# Fitting a Two-Helix Face to HexR: A Worked Example

Tyr92 is the most distinctive residue of this site: a broad aromatic ring with a polar hydroxyl, set on a helical surface of the target. The target is HexR, a DNA-binding transcriptional regulator from *Listeria fleischmannii*. Around Tyr92 lie greasy neighbours (Met81, Val85, Cys89, Ile96, Leu99), with charged residues further out (Arg30, Glu77, Asp86, Asp103, Arg106) and Phe107 at one end.

Target sequence: MKLEELVNKNYEQLNQNDKHIWNYILMNKRLCSEMNINDLAKNCAVSRTTILRFAKKISLSGFSELKIHLKWDLEQEVSMMAESVDIICEGYTRTIQELARKDFFRFVV

The binder was an 83-residue minibinder that met this surface with two helices and the loop between them.

Starting design: PSEKEKRRARLRAEVAKLMGRSAELIGEFNRILAEIAGLKAELKRRPSDETKRKLRAAMGRLKKAPDKVLANHEKIMATMDMI

The structures and the effects on binding described here were all computed; none was measured in an experiment. Replacements such as K52R are always in the binder. Each variant was compared with the parent, the best design so far.

## 1. A16E, F29S, P47L and K52R

In the parent, Phe29 (helix 1) lay against the target's Tyr92, Thr93 and Ile96. Lys52 (helix 2) paired with Glu77 and touched Met81, though near the like-charged Arg30. Pro47, in the loop, met Val78 and made a backbone hydrogen bond to Arg30, while Ala16 only grazed Phe107.

For this variant, the predicted binding affinity declined sharply, and the parent was kept. Ser29 held only Tyr92, through a hydrogen bond and packing, and Arg52 kept Met81 but lost the pairing with Glu77. Leu47 reached Leu74 and Val78. The loss of a large aromatic side chain probably contributed, but four replacements came together.

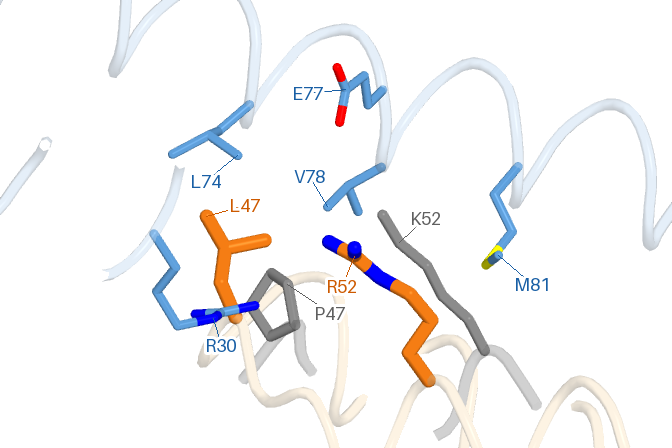
K52R and P47L beside the target's Arg30, Leu74, Glu77, Val78 and Met81, with old side chains gray, new ones orange and target residues blue. The close-ups each come from a single predicted structure, whose polar contacts are dashed; the description keeps to bonds found in a majority of the models.

## 2. F29D, P47D, S48T and L55P

Phe29 and Pro47 had the contacts just described. Ser48, also in the loop, sat lightly beside Arg30, and Leu55 (helix 2) packed against Met81 and Val85.

The predicted affinity conferred by these replacements trailed that of the parent, which stayed in place. Asp47 gained a salt bridge with Arg30, yet Asp29 kept only Tyr92 and Pro55 lost Val85. The new ion pair evidently did not make up for the rest, perhaps because a charge suits the greasy ground near Ile96 poorly.

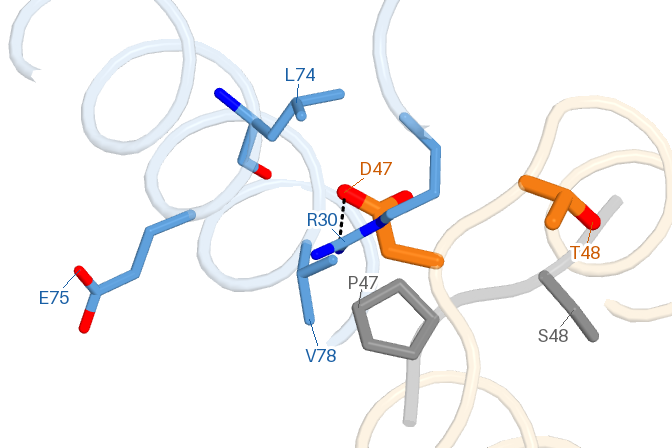
P47D and S48T near the target's Arg30, Leu74, Glu75 and Val78.

## 3. F29V and I36L

Phe29 spanned Tyr92, Thr93 and Ile96. Ile36, further along helix 1, packed against Cys89.

Basically, the pair pushed predicted binding strongly downward, and neither replacement was carried forward. The model gave no dependable placement for this variant, so its contacts cannot be read. Valine is greasy but much smaller than phenylalanine, which may have mattered; I36L was a milder change.

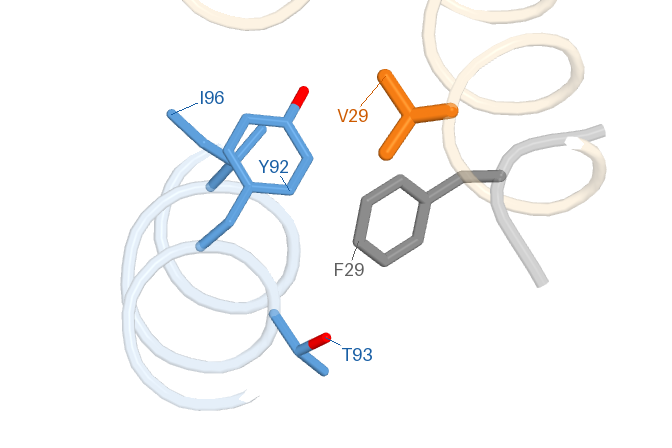
F29V facing the target's Tyr92, Thr93 and Ile96.

## 4. M19Q and M59R

Met19 (helix 1) touched Asp103 and Phe107. Met59, in the middle of helix 2, packed against Val85, Ile88 and Cys89.

For this variant, the predicted affinity again declined by a large margin, leaving the parent unchanged. No reliable pose emerged. A plausible reason is that Arg59 would have placed a positive charge among uncharged, mostly greasy target residues, though M19Q was not tested separately.

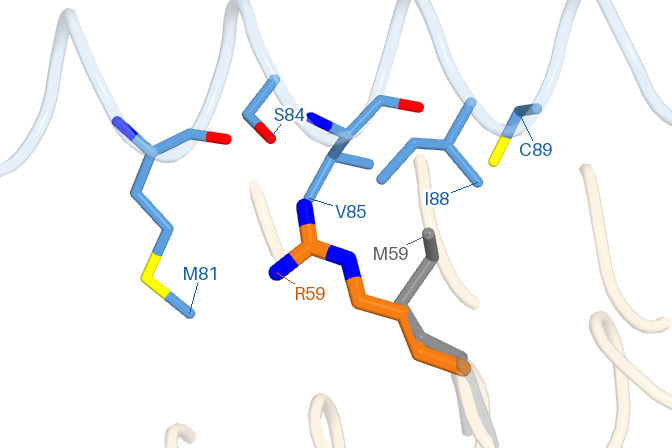
M59R, laid onto the earlier design's pose, near the target's Met81, Ser84, Val85, Ile88 and Cys89.

## 5. M19R, P47G, D49E and I76V

Met19 touched Asp103 and Phe107, and Pro47 met Val78 and Arg30. Asp49, at the start of helix 2, formed a salt bridge with Arg30. Ile76, near the end of that helix, brushed Asp103.

The predicted affinity of this variant roughly equalled that of the parent, which was retained. Arg19 hydrogen-bonded to the backbone of the target's Arg106, while Glu49 made no steady contact and Gly47 only a faint one. The new hydrogen bond may have offset the lost salt bridge.

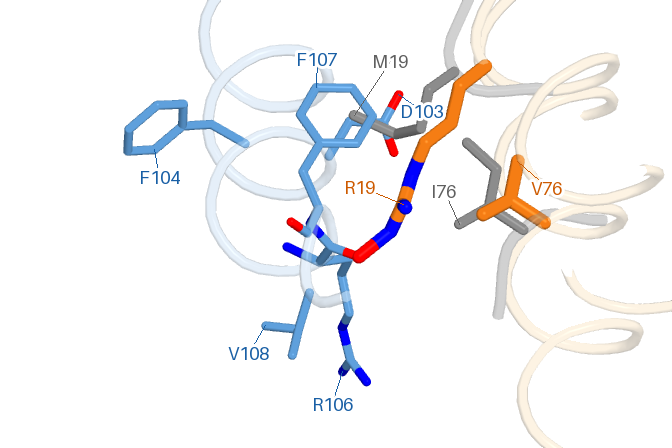
M19R and I76V near the target's Asp103, Phe104, Arg106, Phe107 and Val108.

## 6. F29W, P47V, S48Q and H73R

Phe29, Pro47 and Ser48 had their earlier contacts. His73 (helix 2) packed against Leu99, Lys102 and Asp103, with a hydrogen bond to Asp103.

Basically, this set pushed predicted binding downward, and the parent stood. Trp29 still met Tyr92 and Ile96, and added Thr95 and Leu99. Arg73, however, lost the hydrogen bond to Asp103 and came close to Lys102, where like charges would repel. That may have outweighed the wider aromatic contact.

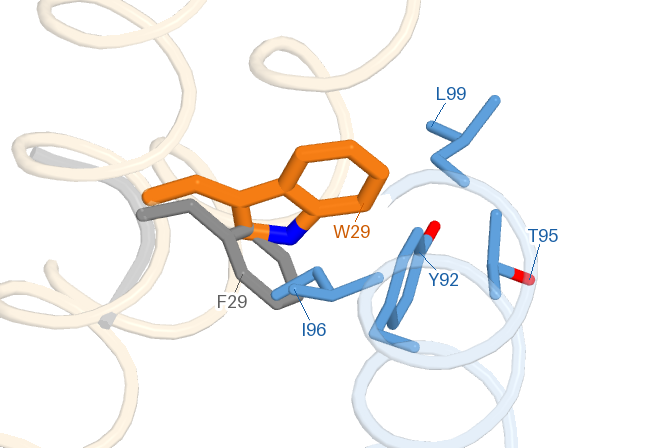
F29W, with the old binder laid onto the new pose, against the target's Tyr92, Thr95, Ile96 and Leu99.

## 7. A65Y, V69W, L70I and I76Q

These four positions lie along helix 2. Val69 packed against Ile96 and Leu99, and Leu70 against Leu99. Ala65 and Ile76 made only light contact, with Ile96 and Asp103 respectively.

For this variant, the predicted affinity held roughly steady, so the parent remained. Trp69 reached Leu99, Ala100 and Asp103 but gave up Ile96; Gln76 met Phe107. Met19 and Ile26 lost contacts in helix 1, so gains and losses may have cancelled.

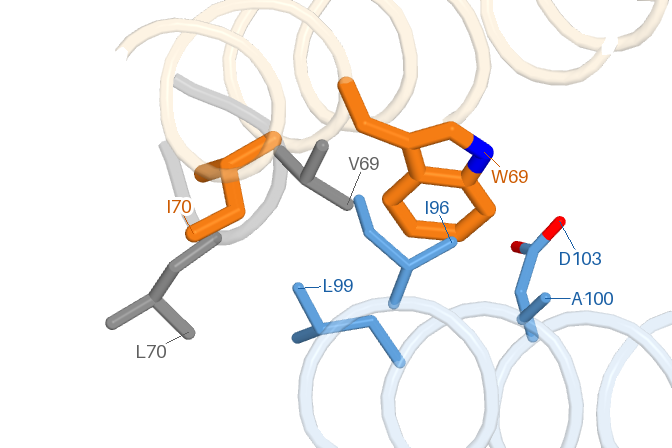
V69W and L70I beside the target's Ile96, Leu99, Ala100 and Asp103.

## 8. M19T and S48Q

Met19 packed against Asp103 and Phe107, and Ser48 sat lightly by Arg30.

The predicted affinity conferred by the two replacements was about equal to the parent's, and neither was adopted. Thr19 kept Phe107, while the binder's unchanged Ser22 formed a hydrogen bond to Asp103. Gln48 packed on Arg30. These new contacts may have compensated for the smaller side chain at position 19.

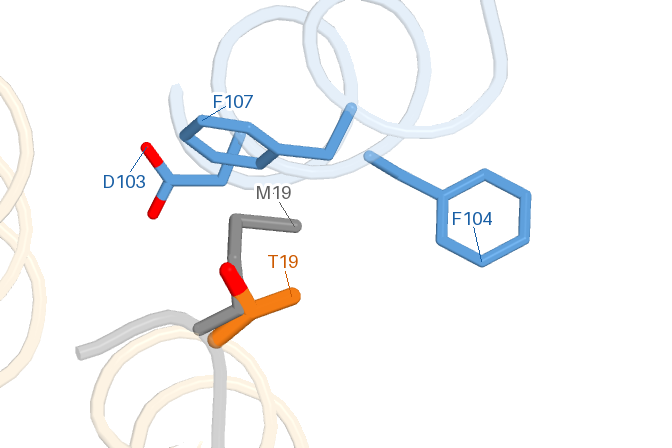
M19T near the target's Asp103, Phe104 and Phe107.

## 9. S48E and L55F

Ser48 lay beside Arg30 with little contact. Leu55 packed against Met81 and Val85.

Basically, the pair pushed predicted binding far downward, and the parent was kept. With no trustworthy pose, the contacts offer no explanation. Glu48 had a charge opposite to that of Arg30, so simple charge matching did not foresee the result; the greater bulk of Phe55 is one possible cause.

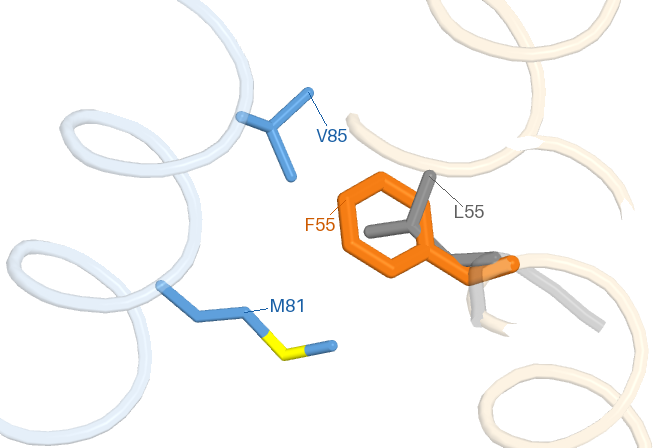
L55F, laid onto the earlier design's pose, beside the target's Met81 and Val85.

## 10. K52M

Only Lys52 was replaced. It paired with the target's Glu77 and packed on Met81, but stood near the like-charged Arg30.

For this variant, the predicted affinity improved, and K52M became part of the parent. Met52 packed against Val78 and Met81. The salt bridge to Glu77 was gone, as was the hydrogen bond from the backbone of Pro47 to Arg30. An uncharged, greasy side chain probably suited Val78 and Met81 better, and it removed the repulsion with Arg30.

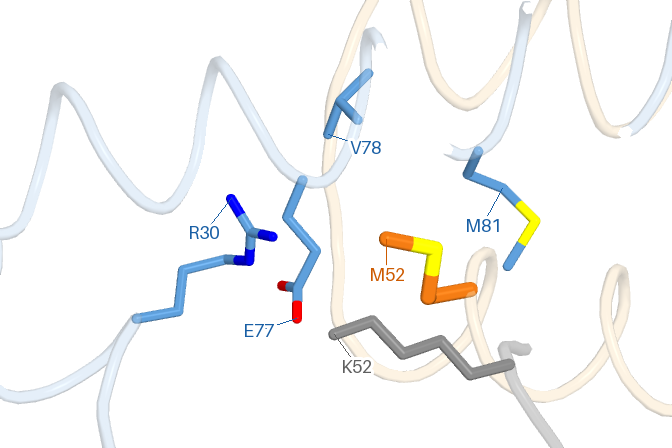
K52M among the target's Arg30, Glu77, Val78 and Met81.

## 11. L33E, S48E, A65L and M77Y

Leu33 (helix 1) packed against Cys89, and Met77 (helix 2) against Arg106. Ser48 and Ala65 made only light contact, with Arg30 and Ile96.

The predicted affinity of this variant trailed the parent's by a wide margin, and nothing was carried forward. The pose was too uncertain to interpret. Glu33 would have set a negative charge against the mostly greasy area around Cys89, a likely but unproven source of trouble.

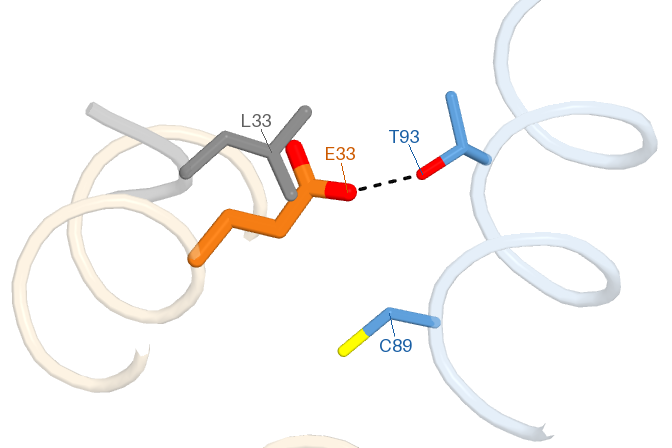
L33E near the target's Cys89 and Thr93.

## 12. L33A, K40H, L43H and A65F

Leu33 packed against Cys89. Lys40 (helix 1) touched Ala82 and formed a salt bridge with Asp86, while Leu43 packed against Val78 and Met81. Ala65 grazed Ile96.

Basically, this set pushed predicted binding steeply downward, and the parent stayed. Again there was no dependable pose. Ala33 and His43 offered less greasy surface than the leucines they replaced, which may have hurt, but the four effects cannot be separated.

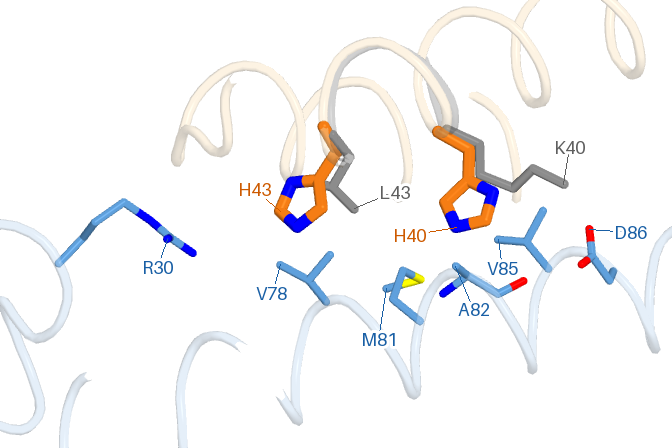
K40H and L43H, laid onto the earlier design's pose, near the target's Arg30, Val78, Met81, Ala82, Val85 and Asp86.

## 13. R56K

Arg56, on helix 2, packed against the target's Met81.

For this variant, the predicted affinity held about steady, and the parent kept its arginine. Lys56 still touched Met81, although the neighbouring Met52 lost Val78. Both side chains are long and positively charged, which probably explains the small effect.

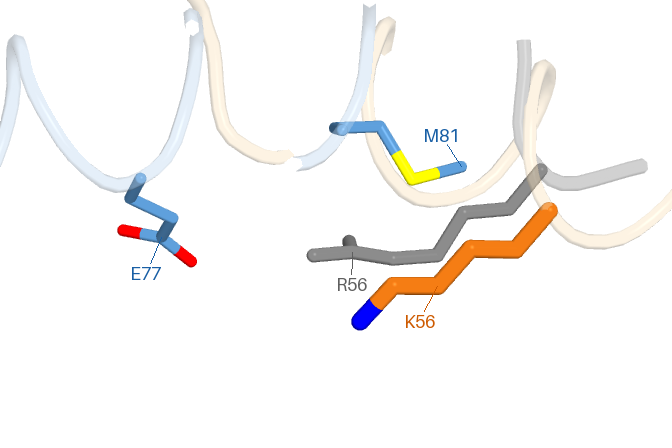
R56K beside the target's Glu77 and Met81.

## 14. E14K, A16M, P66F and M80F

Glu14 had no steady target contact, and Ala16 only brushed Phe107. On helix 2, Pro66 packed against Tyr92 and Met80 against Arg106.

The predicted affinity conferred by these replacements exceeded that of the parent, and all four were carried forward. Phe66 covered Tyr92, Thr95 and Ile96; Met16 packed on Phe107; Phe80 met Arg106 and Phe107. Lys14 still touched nothing. Larger greasy side chains probably helped, though the share of each is unknown.

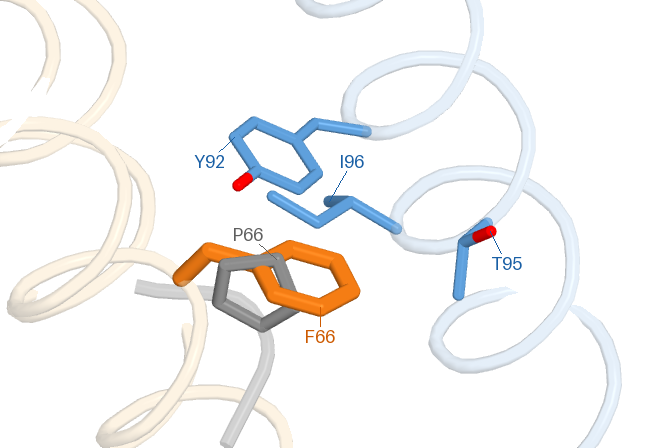
P66F against the target's Tyr92, Thr95 and Ile96.

## 15. L70V

Leu70, on helix 2, now made only slight contact with the target's Leu99.

Basically, L70V pushed predicted binding almost nowhere, and the parent kept leucine. Val70 touched Leu99 just as lightly. Exchanging one greasy side chain for a slightly smaller one probably mattered little where contact was already sparse.

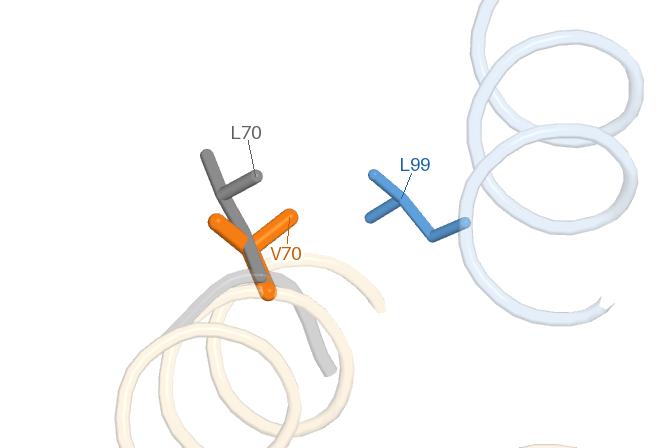
L70V near the target's Leu99.

## 16. L62T

Leu62, on helix 2, packed against the target's Tyr92.

For this variant, the predicted affinity was about the same, and the replacement was not adopted. Thr62 still packed on Tyr92, while the neighbouring Lys63 lost its contact there. The retained contact may explain why a smaller, more polar side chain was tolerated.

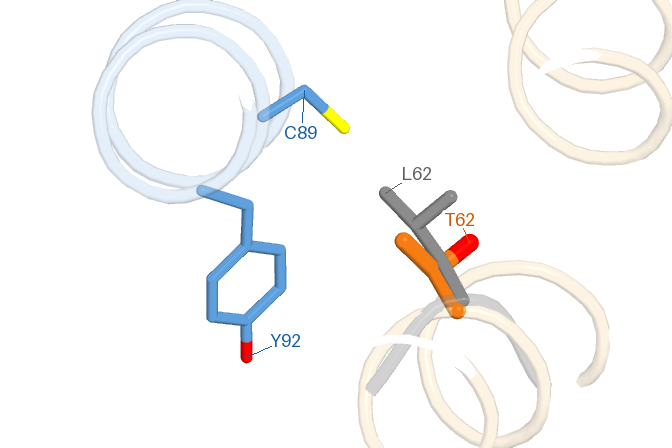
L62T beside the target's Cys89 and Tyr92.

## 17. L43V, P47Q, L55W and M59F

Leu43 packed against Val78 and Met81, and Pro47 against Val78. Leu55 touched Met81 and Val85; Met59 met Val85, Ile88 and Cys89.

The predicted affinity of this variant fell far short of the parent's, which was retained. Yet Phe59 kept all three partners, Trp55 packed on Val78, Met81 and Ala82, and Gln47 hydrogen-bonded to the backbone of Leu74. Val43 and Met52 each lost Met81, but the contacts do not account for so large a drop.

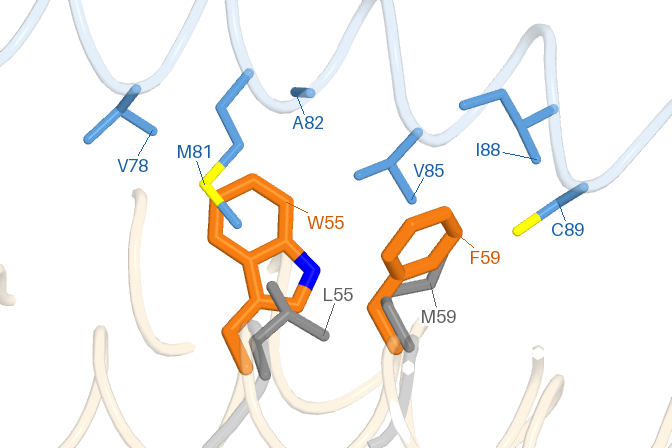
M59F and L55W near the target's Val78, Met81, Ala82, Val85, Ile88 and Cys89.

## 18. L33V and L62P

Leu33 packed against the target's Cys89, and Leu62, on the facing helix, against Tyr92.

Basically, the pair pushed predicted binding upward, and both replacements joined the parent. Val33 and Pro62 kept the contacts of the leucines before them. Nearby, Phe29 regained Thr93, while Met59 exchanged Cys89 for Met81. These modest shifts do not clearly explain the gain, nor do they show which replacement produced it.

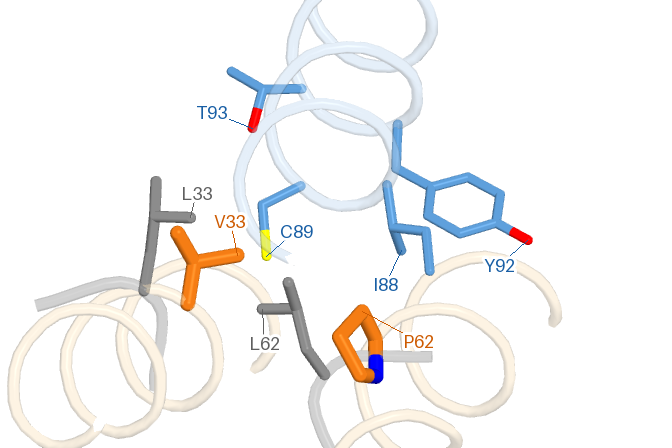
L62P and L33V near the target's Ile88, Cys89, Tyr92 and Thr93.

## 19. I26L and F66L

Ile26 (helix 1) packed against Ile96. Phe66 covered Tyr92, Thr95 and Ile96.

For this variant, the predicted affinity declined, and the parent was left unchanged. Leu26 kept Ile96, but Leu66 lost Thr95, and Arg12 and Val15 let go of Phe107. Loss of the aromatic ring at position 66 is a likely contributor, though I26L was present too.

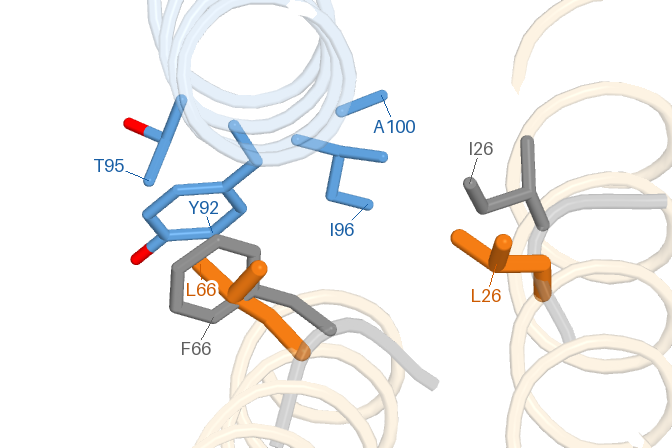
F66L and I26L near the target's Tyr92, Thr95, Ile96 and Ala100.

## The resulting design

The best design was therefore the parent that emerged from variant 18. It carried K52M, E14K, A16M, P66F, M80F, L33V and L62P, and its predicted affinity was far better than that of the starting design.

Final design: PSEKEKRRARLRAKVMKLMGRSAELIGEFNRIVAEIAGLKAELKRRPSDETMRKLRAAMGRPKKAFDKVLANHEKIMATFDMI

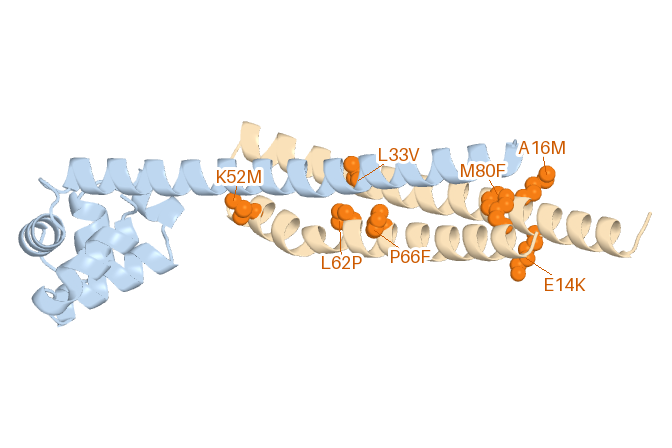
The whole final complex, with the target pale blue, the binder pale orange and the side chains that differ from the start shown as orange spheres.

## What this target wants from a binder

The predictions favor a greasy strip along both helices, with charge kept to the edges. The clearest lesson is at position 52, where K52M was tested alone: an uncharged, greasy side chain suited Val78 and Met81 better than lysine did.

At position 29, phenylalanine is the safest choice against Tyr92, Thr93 and Ile96. Serine, aspartate, valine and tryptophan all appeared in weaker variants, though never alone. Phenylalanine also looks favorable at position 66, where it came in with a gain and its replacement by leucine accompanied a loss. Methionine at 16 and phenylalanine at 80 suit the Phe107 end, but they arrived together with P66F.

Near Cys89, position 33 appears to want a mid-sized greasy side chain: valine came with a gain, alanine and glutamate with large losses. Leucine at 43 and 55 and methionine at 59 are best left alone, since every variant that changed them was predicted to be weaker, again in company with other changes.

Some positions are forgiving. R56K, L70V and L62T each made little difference alone, and position 19 accepted arginine or threonine within neutral sets. Polar partners belong at the rim, where Lys40 meets Asp86, His73 meets Asp103 and Asp81 meets Arg106. Asp49 also pairs with Arg30, but a neutral variant lost that bridge, so it may not be essential.

What to avoid, on these predictions, is charge or lost bulk in the greasy center, and the assumption that more contacts always mean tighter binding.